The target was a metallo-beta-lactamase domain-containing protein from Gammaproteobacteria.

Target sequence: MKVTFYGVRGSIPTPGPDTARYGGNTPCVVLESDAGQKLILDAGTGLRLASNEFENYNDTIHLLLSHHHWDHVQGFPFFAPIFNKGTNLTIYPGNTTLNHDTAILDQMSKSYFPVKFHQLPSTITIKKTNFSVDDGIEIGDFIIQAMDMNHPDGGSAYRILCDNQILVYATDNELVAPVSHNVHSIMQWTEFCKNADLLIHDAQYLDNEMTQKFGWGHSSVSETLNLAHNANVKMLSLFSHDPSRSDEQIDDLTAKILKTNPSFSFFFAKEGQSLTLRG

Starting minibinder sequence: LELKLPDGLTVTASSASTLIDSDGELVAVESAKVSNAKNPKALYELAEAIAEEISSDSDFDDDSDLEITITNSDDGDDDNGDMDLKVVKR

This is the structural model for those sequences.
């Protein structure tokens, strides 16, 4: 299974010289099976860059959304395949309030964008699937389980099995959350992430920031490192970087974490990075 | 049949069927031709109303999947928001 990061920045796009190495595009990750089937995770501004992967792609395009906040849907109007009559796109909304299921299209129906959704030549399906933590649902070559995120207005984290590899995608998740959105305990998150070959998890904040950031729907780097250790993951991708987090700060954090000799491989997610998971 | 709905959404034709898919699962399908479909939320609300009607009259589980497919109508005018709506319950 191949994994490509097109957007790794949380909350808002952050173009600029201080963020250029890790990237300022908002979340988008593309998975590819060994058989060449693809699955898109989120539609942040990175989705525009992902368009090139689909130029000669003849299968249904599957787009799996964590939730419908702007940084996870804003790239959709610039996803080139939606302008092709032959494109079949299936969108799987995150488990949020029901009136959020169309948010990805709603941005194309007002003064925000000149092309309205009803003018799109592609075939668009919104599929509200009852994902669970227990049973996997097949989407192409991918078997998918889901768990509700500890995030304002909710959303979905995904456990994905493909090519005998396990990937967990958990963006915008607050591991130690206030009662208002503490849907799952840290023990339940540990079980959901157990034995992942790759964990992609929110690590937007530092410990010294948590007092002011409590309840905003994100985790600290330290909390995410502890999750990866306790879940026995092989590799951790620290994801959803804070808009103010510079490339130099990320390098300094990497060096500090390496000195602790973690039980797993890790990296801060980097725009344009691609890796292949092997058993 | 022409039904006028909130936000000026109009249903100009509809059909419904129940079938068994290739995996042996019960599937209910309703197709509608709609006009003035310029609001995605209004389209989705119509699709949910269709799905609720299907569920009340059938043997579907509470955990059944809902698919809403939206396509430009082949014989419609893009400026008028003429669309084909397909609702599938599994």
């Amino acid at each position: 299974m191949k994994v490509t990061f097109y957007g790794v920045r949380g909350s808002i796009p952050t173009p600029g010289p201080d963020t250029a190495r890790y990237g300022g595009n908002t979340p988008c990750v593309v998975l590819e099976s060994d058989a060449g089937q693809k699955l898109i995770l989120d539609a942040g501004t990175g989705l525009r860059l992902a368009s090139n992967e689909f130029e000669n792609y003849n299968d249904t395009i599957h787009l799996l959304l964590s939730h419908h906040h702007w940084d996870h849907v804003q790239g959709f109007p610039f996803f080139a395949p939606i302008f092709n009559k032959g494109t079949n796109l299936t969108i799987y909304p995150g488990n949020t309030t029901l009136n959020h299921d169309t948010a990805i299209l709603d941005q194309m129906s007002k003064s925000y964008f000149p092309v309205k959704f009803h003018q799109l030549p592609s075939t668009i399906t919104i599929k509200k699937t009852n994902f669970s933590v227990d049973d996997g649902i097949e989407i192409g070559d991918f078997i998918i389980q889901a768990m509700d995120m500890n995030h304002p207005d909710g959303g979905s984290a995904y456990r994905i099995l493909c090519d005998n590899q396990i990937l967990v995608y958990a963006t915008d998740n607050e591991l130690v959350a206030p009662v208002s959105h503490n849907v799952h305990s840290i023990m339940q998150w540990t079980e959901f992430c157990k034995n992942a070959d790759l964990l992609i998890h929110d690590a937007q904040y530092l410990d010294n920031e948590m007092t002011q950031k409590f309840g905003w729907g994100h985790s600290s780097v330290s909390e995410t490192l502890n999750l990866a250790h306790n879940a026995n993951v092989k590799m951790l991708s620290l994801f959803s970087h804070d808009p103010s987090r510079s490339d130099e700060q990320i390098d300094d954090l990497t060096a500090k974490i390496l000195k602790t000799n973690p039980s797993f491989s890790f990296f801060f997610a980097k725009e344009g990075q691609s890796l292949t998971l092997r058993g | 049949l022409e039904l006028k709905l909130p936000d000026g959404l109009t249903v100009t034709a509809s059909s419904a069927s129940t079938l068994i898919d290739s995996d042996g699962e019960l599937v209910a399908v309703e197709s509608a031709k709609v006009s003035n479909a310029k609001n995605p939320k209004a389209l989705y609300e119509l699709a949910e109303a269709i799905a609720e009607e299907i569920s009340s009259d059938s043997d579907f589980d509470d955990d059944s999947d809902l698919e809403i497919t939206i396509t430009n109508s082949d014989d419609g005018d893009d400026d008028n928001g003429d669309m084909d709506l397909k609702v599938v319950k599994r």

All structures and binding effects described here were computed, so they should be read as predictions and not as measurements.

The first candidate carried Ile68Val in the binder's fourth strand, where Ile68 made a backbone-to-backbone hydrogen bond with the target's Ile126. Relative to the parent sequence, the edit left the predicted association about the same, and it was not kept. Valine made the same bond, probably because both side chains are beta-branched and sit comfortably in a strand.

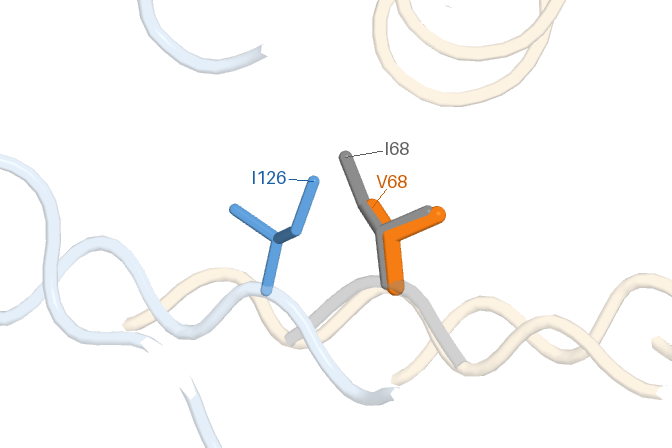
Ile68Val beside target Ile126, with the old side chain in gray, the new one in orange and the target in blue. Only one of the repeated predictions is pictured each time, with dashes for its possible hydrogen bonds; the description keeps to bonds found in a majority of the models.

Next came Thr69Val, replacing a strand threonine that hydrogen-bonded to target Thr125. I'd call it neutral for predicted binding, and the parent sequence stayed. Valine, similar in shape but lacking the hydroxyl, rested against Thr125 instead, which suggests that the hydrogen bond was dispensable.

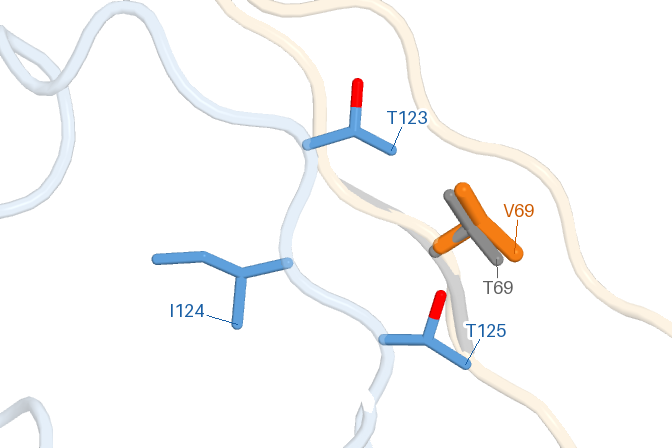
Thr69Val with target Thr123, Ile124 and Thr125.

Asp65Arg changed a loop residue that lay against target Thr129 and hydrogen-bonded to the backbone of target Asn130. Taken on its own, the edit appeared to strongly disfavor binding in the model, and it was dropped. The binder could no longer be placed reliably. A long, positive side chain may have been a poor fit near the target's Lys127 and Lys128.

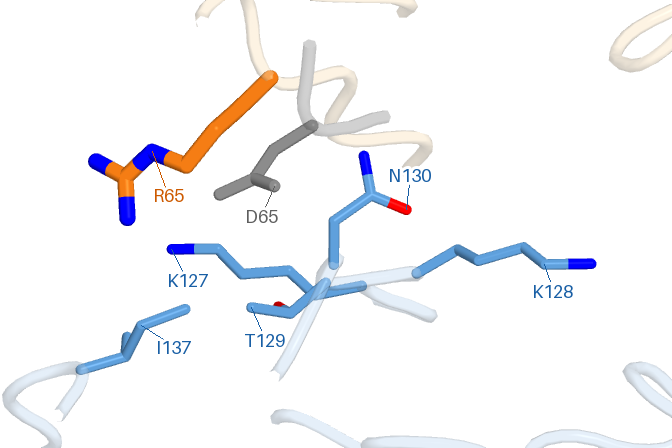
Asp65Arg laid onto the parent's pose, with target Lys127, Lys128, Thr129 and Asn130.

Ser64Thr altered the neighboring loop serine, which had no lasting contact with the target. Introduced into this binder, it had essentially no effect on computed binding and was set aside. Threonine found no steady partner either, although binder Thr71 now touched target Thr123.

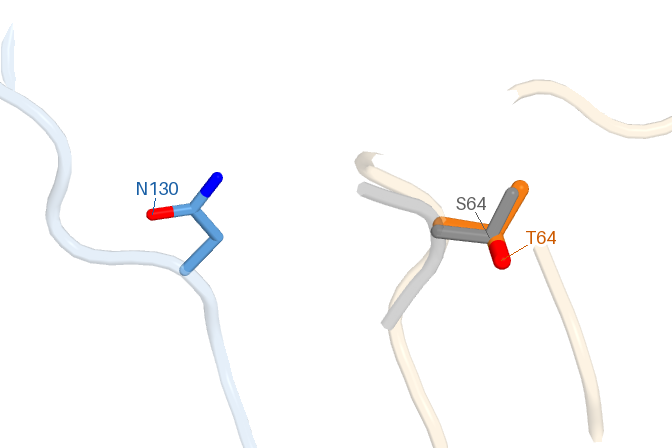
Ser64Thr near target Asn130.

The next candidate combined Ile68Arg and Asn72Trp in the fourth strand. Ile68 paired with the backbone of target Ile126, while Asn72 grazed target His118, Gln119 and Leu120. Compared with the parent sequence, the pair greatly weakened the predicted association and was discarded. No trustworthy bound arrangement emerged. The bulky replacements may have disrupted strand pairing, but neither could be blamed individually.

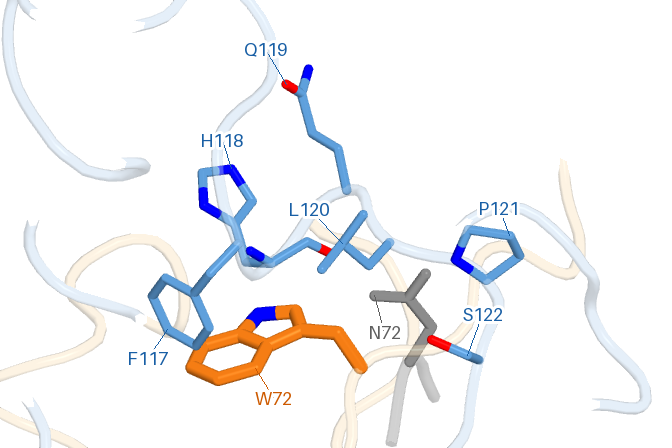
Asn72Trp laid onto the parent's pose, with target residues Phe117 through Ser122.

Ile70Phe enlarged a strand residue whose backbone hydrogen-bonded to that of target Ile124. I'd call it a winner for predicted binding, and it became the parent sequence. Phenylalanine kept the bond and added packing against target Phe117 and Ile126, while binder Asp65 gained a hydrogen bond to target Thr129. The ring probably reached a hydrophobic patch that isoleucine had left underused.

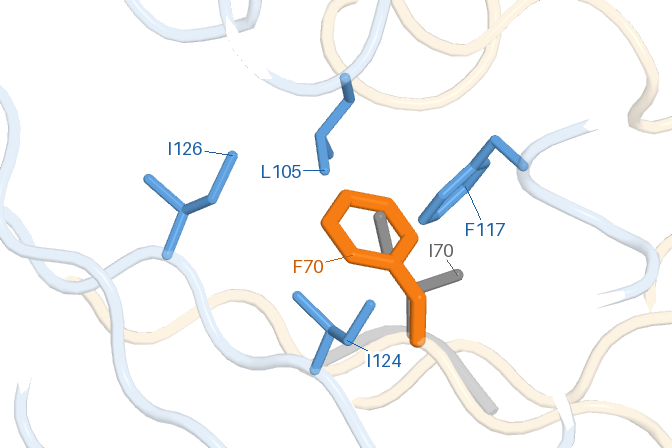
Ile70Phe with target Leu105, Phe117, Ile124 and Ile126.

Asp78Phe replaced a loop aspartate that had no steady target contact in this new parent. By itself, the edit looked binding-neutral in the prediction and was not retained. The backbone of Phe78 hydrogen-bonded to target His118, but the ring found no consistent packing, which may explain the lack of benefit.

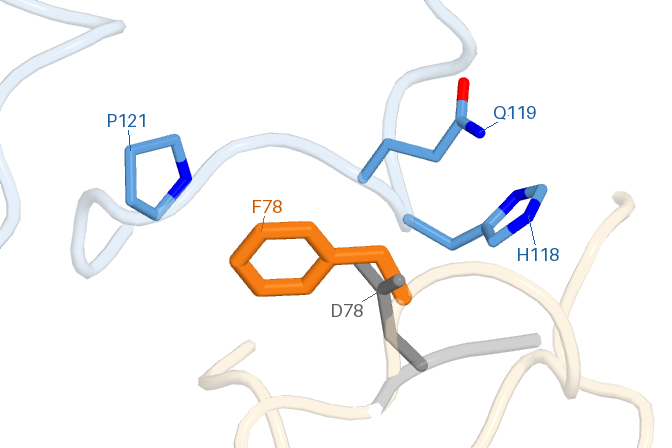
Asp78Phe with target His118, Gln119 and Pro121.

Ser64Gly removed the side chain of a loop residue that still lacked a stable partner on the target. Relative to the parent sequence, it strengthened the modelled association and was carried forward. Glycine only brushed target Lys128, so contacts hardly explained the gain. Since threonine had been neutral here, glycine's wider range of backbone angles may have eased the loop's entry into the strand.

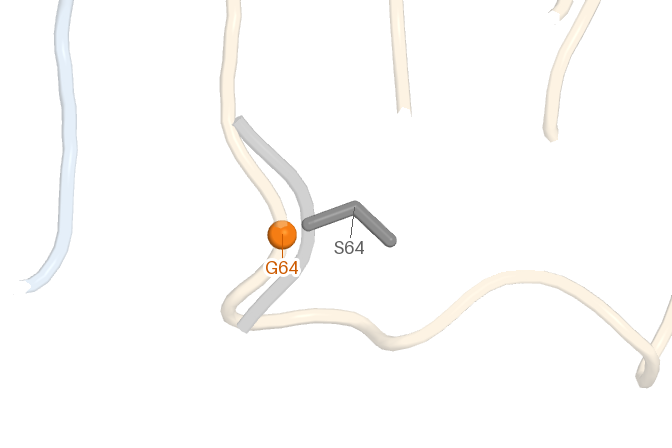
Ser64Gly, with no target residue close enough to be drawn.

Glu67Asp shortened a strand side chain that leaned on target Lys127 and formed a salt bridge with it. On the prediction, I'd call this one neutral, and glutamate stayed. Aspartate preserved both interactions and also touched target Thr125. Either length apparently brought a negative charge within reach of the lysine.

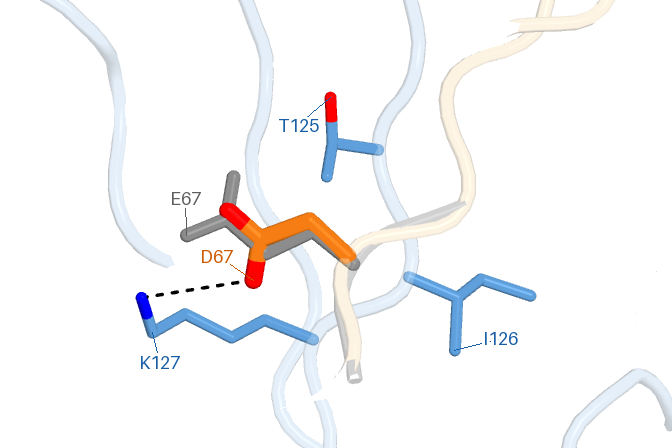
Glu67Asp with target Thr125, Ile126 and Lys127.

Ile68Val then came up again, now alongside Phe70 and Gly64, with Ile68 still paired to the backbone of target Ile126. Taken alone, it appeared neutral for computed binding and was left out. The backbone bond survived, and binder Lys41 gained contacts with target His100 and Asp106. Meanwhile, binder Asp65 and Phe70 lost their packing on target Lys127 and Ile126, respectively, so the shifts may have cancelled out.

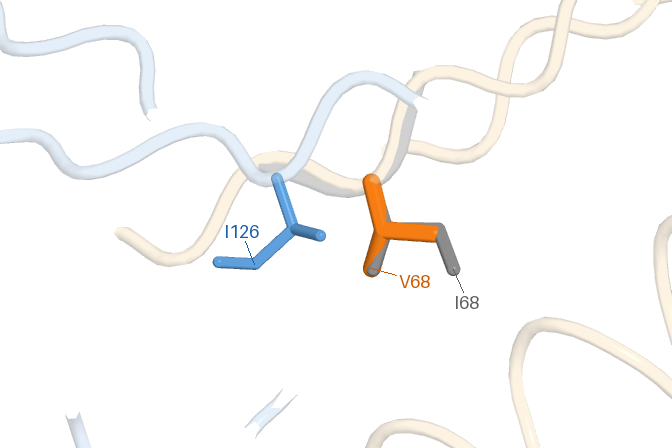
Ile68Val next to target Ile126.

Asp78Asn and Asp82Asn together neutralized two loop aspartates, neither in steady contact with the target. When introduced into this binder, they improved predicted binding, and both were kept. Asn78 nestled against target His118 and hydrogen-bonded with it through both backbone and side chain, while the backbone of binder Asp77 bonded to target Gln119. Asn82 remained unengaged. An amide can donate a hydrogen bond where aspartate and phenylalanine side chains cannot, which offers a plausible reason, but the two edits were not tested separately.

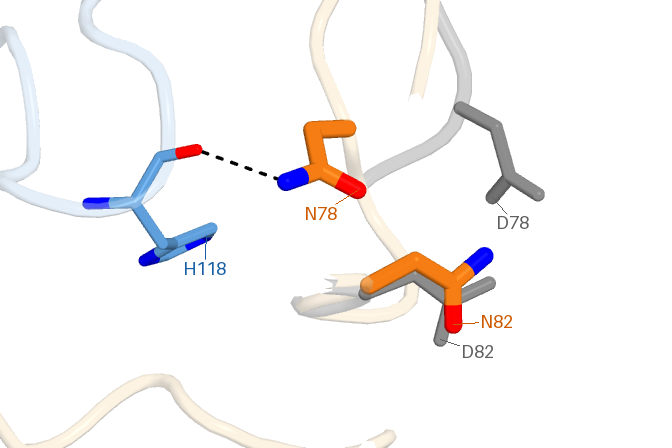
Asp78Asn and Asp82Asn with target His118.

Another candidate paired Lys38Asn with Ile54Leu. Lys38, in a loop, lay against target His118, whereas Ile54, in the first helix, had no regular contact with the target. Against the parent sequence, the pair weakened the predicted association and was rejected. Asn38 only skimmed His118, and Leu54 gained no partner. Losing lysine's long packing surface could account for this, though an effect within the helix was also possible.

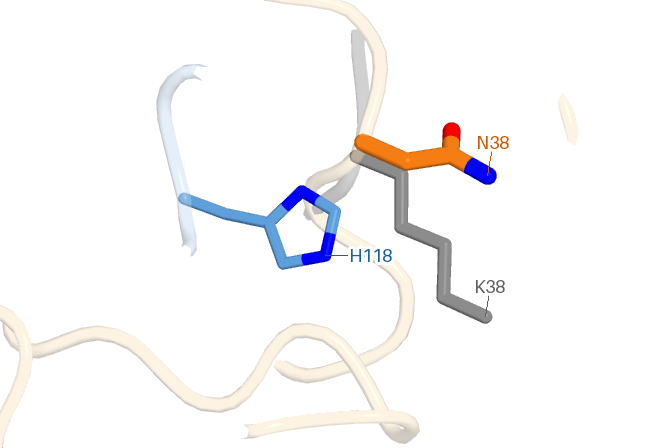
Lys38Asn beside target His118.

Ala37Tyr, Leu66Phe, Phe70His and Asp75Glu arrived together. In the loops, Ala37 lightly touched target His118 and Asp75 had no steady partner. In the strand, Leu66 and Phe70 bonded to the backbones of target Lys128 and Ile124, respectively, and Phe70 also packed against target Ile126. As a group, the edits appeared to disfavor modelled binding severely, and none was kept. There was no dependable pose to inspect. Placing polar histidine against a hydrophobic patch was one possible cause, but any of the others could have contributed.

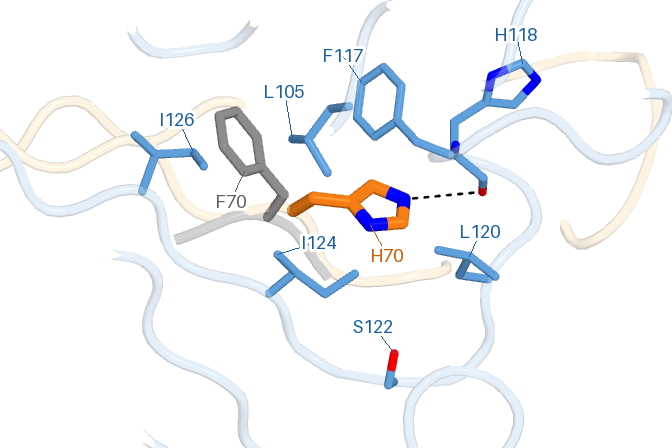
Phe70His with target residues including Leu105, Phe117, Ile124 and Ile126.

Glu48Leu, Ala49Ser, Ile68Val and Asp79Pro made up the next candidate. In the first helix, Glu48 sat near the like-charged target Asp101, and Ala49 had no lasting target contact. Ile68 paired with target Ile126, and the loop residue Asp79 grazed target Gln119. I'd call the set a winner for predicted binding, and all four edits were kept. Val68 held the backbone bond, while Leu48, Ser49 and Pro79 made no steady contacts with the target. Relief of charge repulsion or a stiffer loop may have helped. No single edit could be credited, though Ile68Val alone had been neutral in earlier parents.

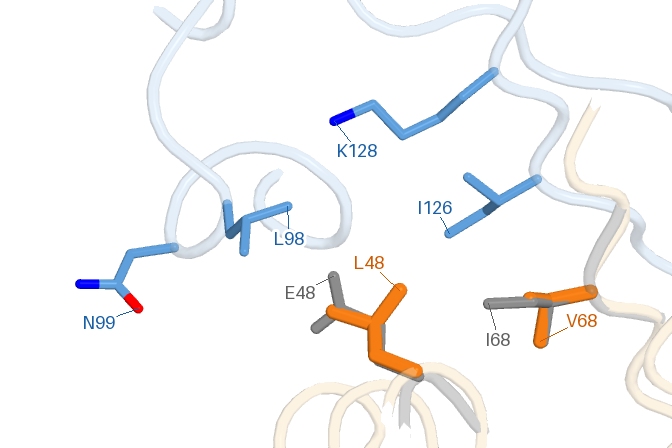
Ile68Val and Glu48Leu with target Leu98, Asn99, Ile126 and Lys128.

That candidate was the best overall, with a confidently modelled interface and far better predicted binding than the start. It carried Glu48Leu, Ala49Ser, Ser64Gly, Ile68Val, Ile70Phe, Asp78Asn, Asp79Pro and Asp82Asn.

Final sequence: LELKLPDGLTVTASSASTLIDSDGELVAVESAKVSNAKNPKALYELALSIAEEISSDSDFDDDGDLEVTFTNSDDGDNPNGNMDLKVVKR

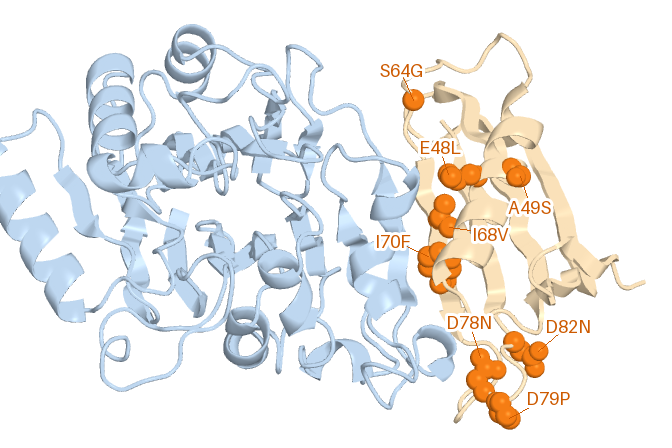
The final complex, with the target in pale blue, the binder in pale orange and side chains that differ from the start as orange spheres.

For this target, the predictions favored a binder strand whose positions 66, 68 and 70 paired with the backbones of target Lys128, Ile126 and Ile124. Phenylalanine suited position 70, where it covered target Leu105, Phe117 and Ile126. Either acidic residue served at 67, isoleucine or valine at 68, and threonine or valine at 69. The preceding loop did best with glycine at 64 and aspartate at 65, which ended up salt-bridged to target Lys127.

Beyond the strand, the favored design surrounded target His118 with the long side chains of Lys38 and Met83 and the amide of Asn78. Binder Pro40 packed against target Leu105 and Phe117, and binder Tyr44 hydrogen-bonded to target Asp101, although these two, like Met83, were never varied. The predictions argued most clearly against arginine at 65. More tentatively, because the edits came in groups, they discouraged arginine at 68, tryptophan at 72, a polar ring at 70, a short side chain at 38 and a negative charge near target Asp101.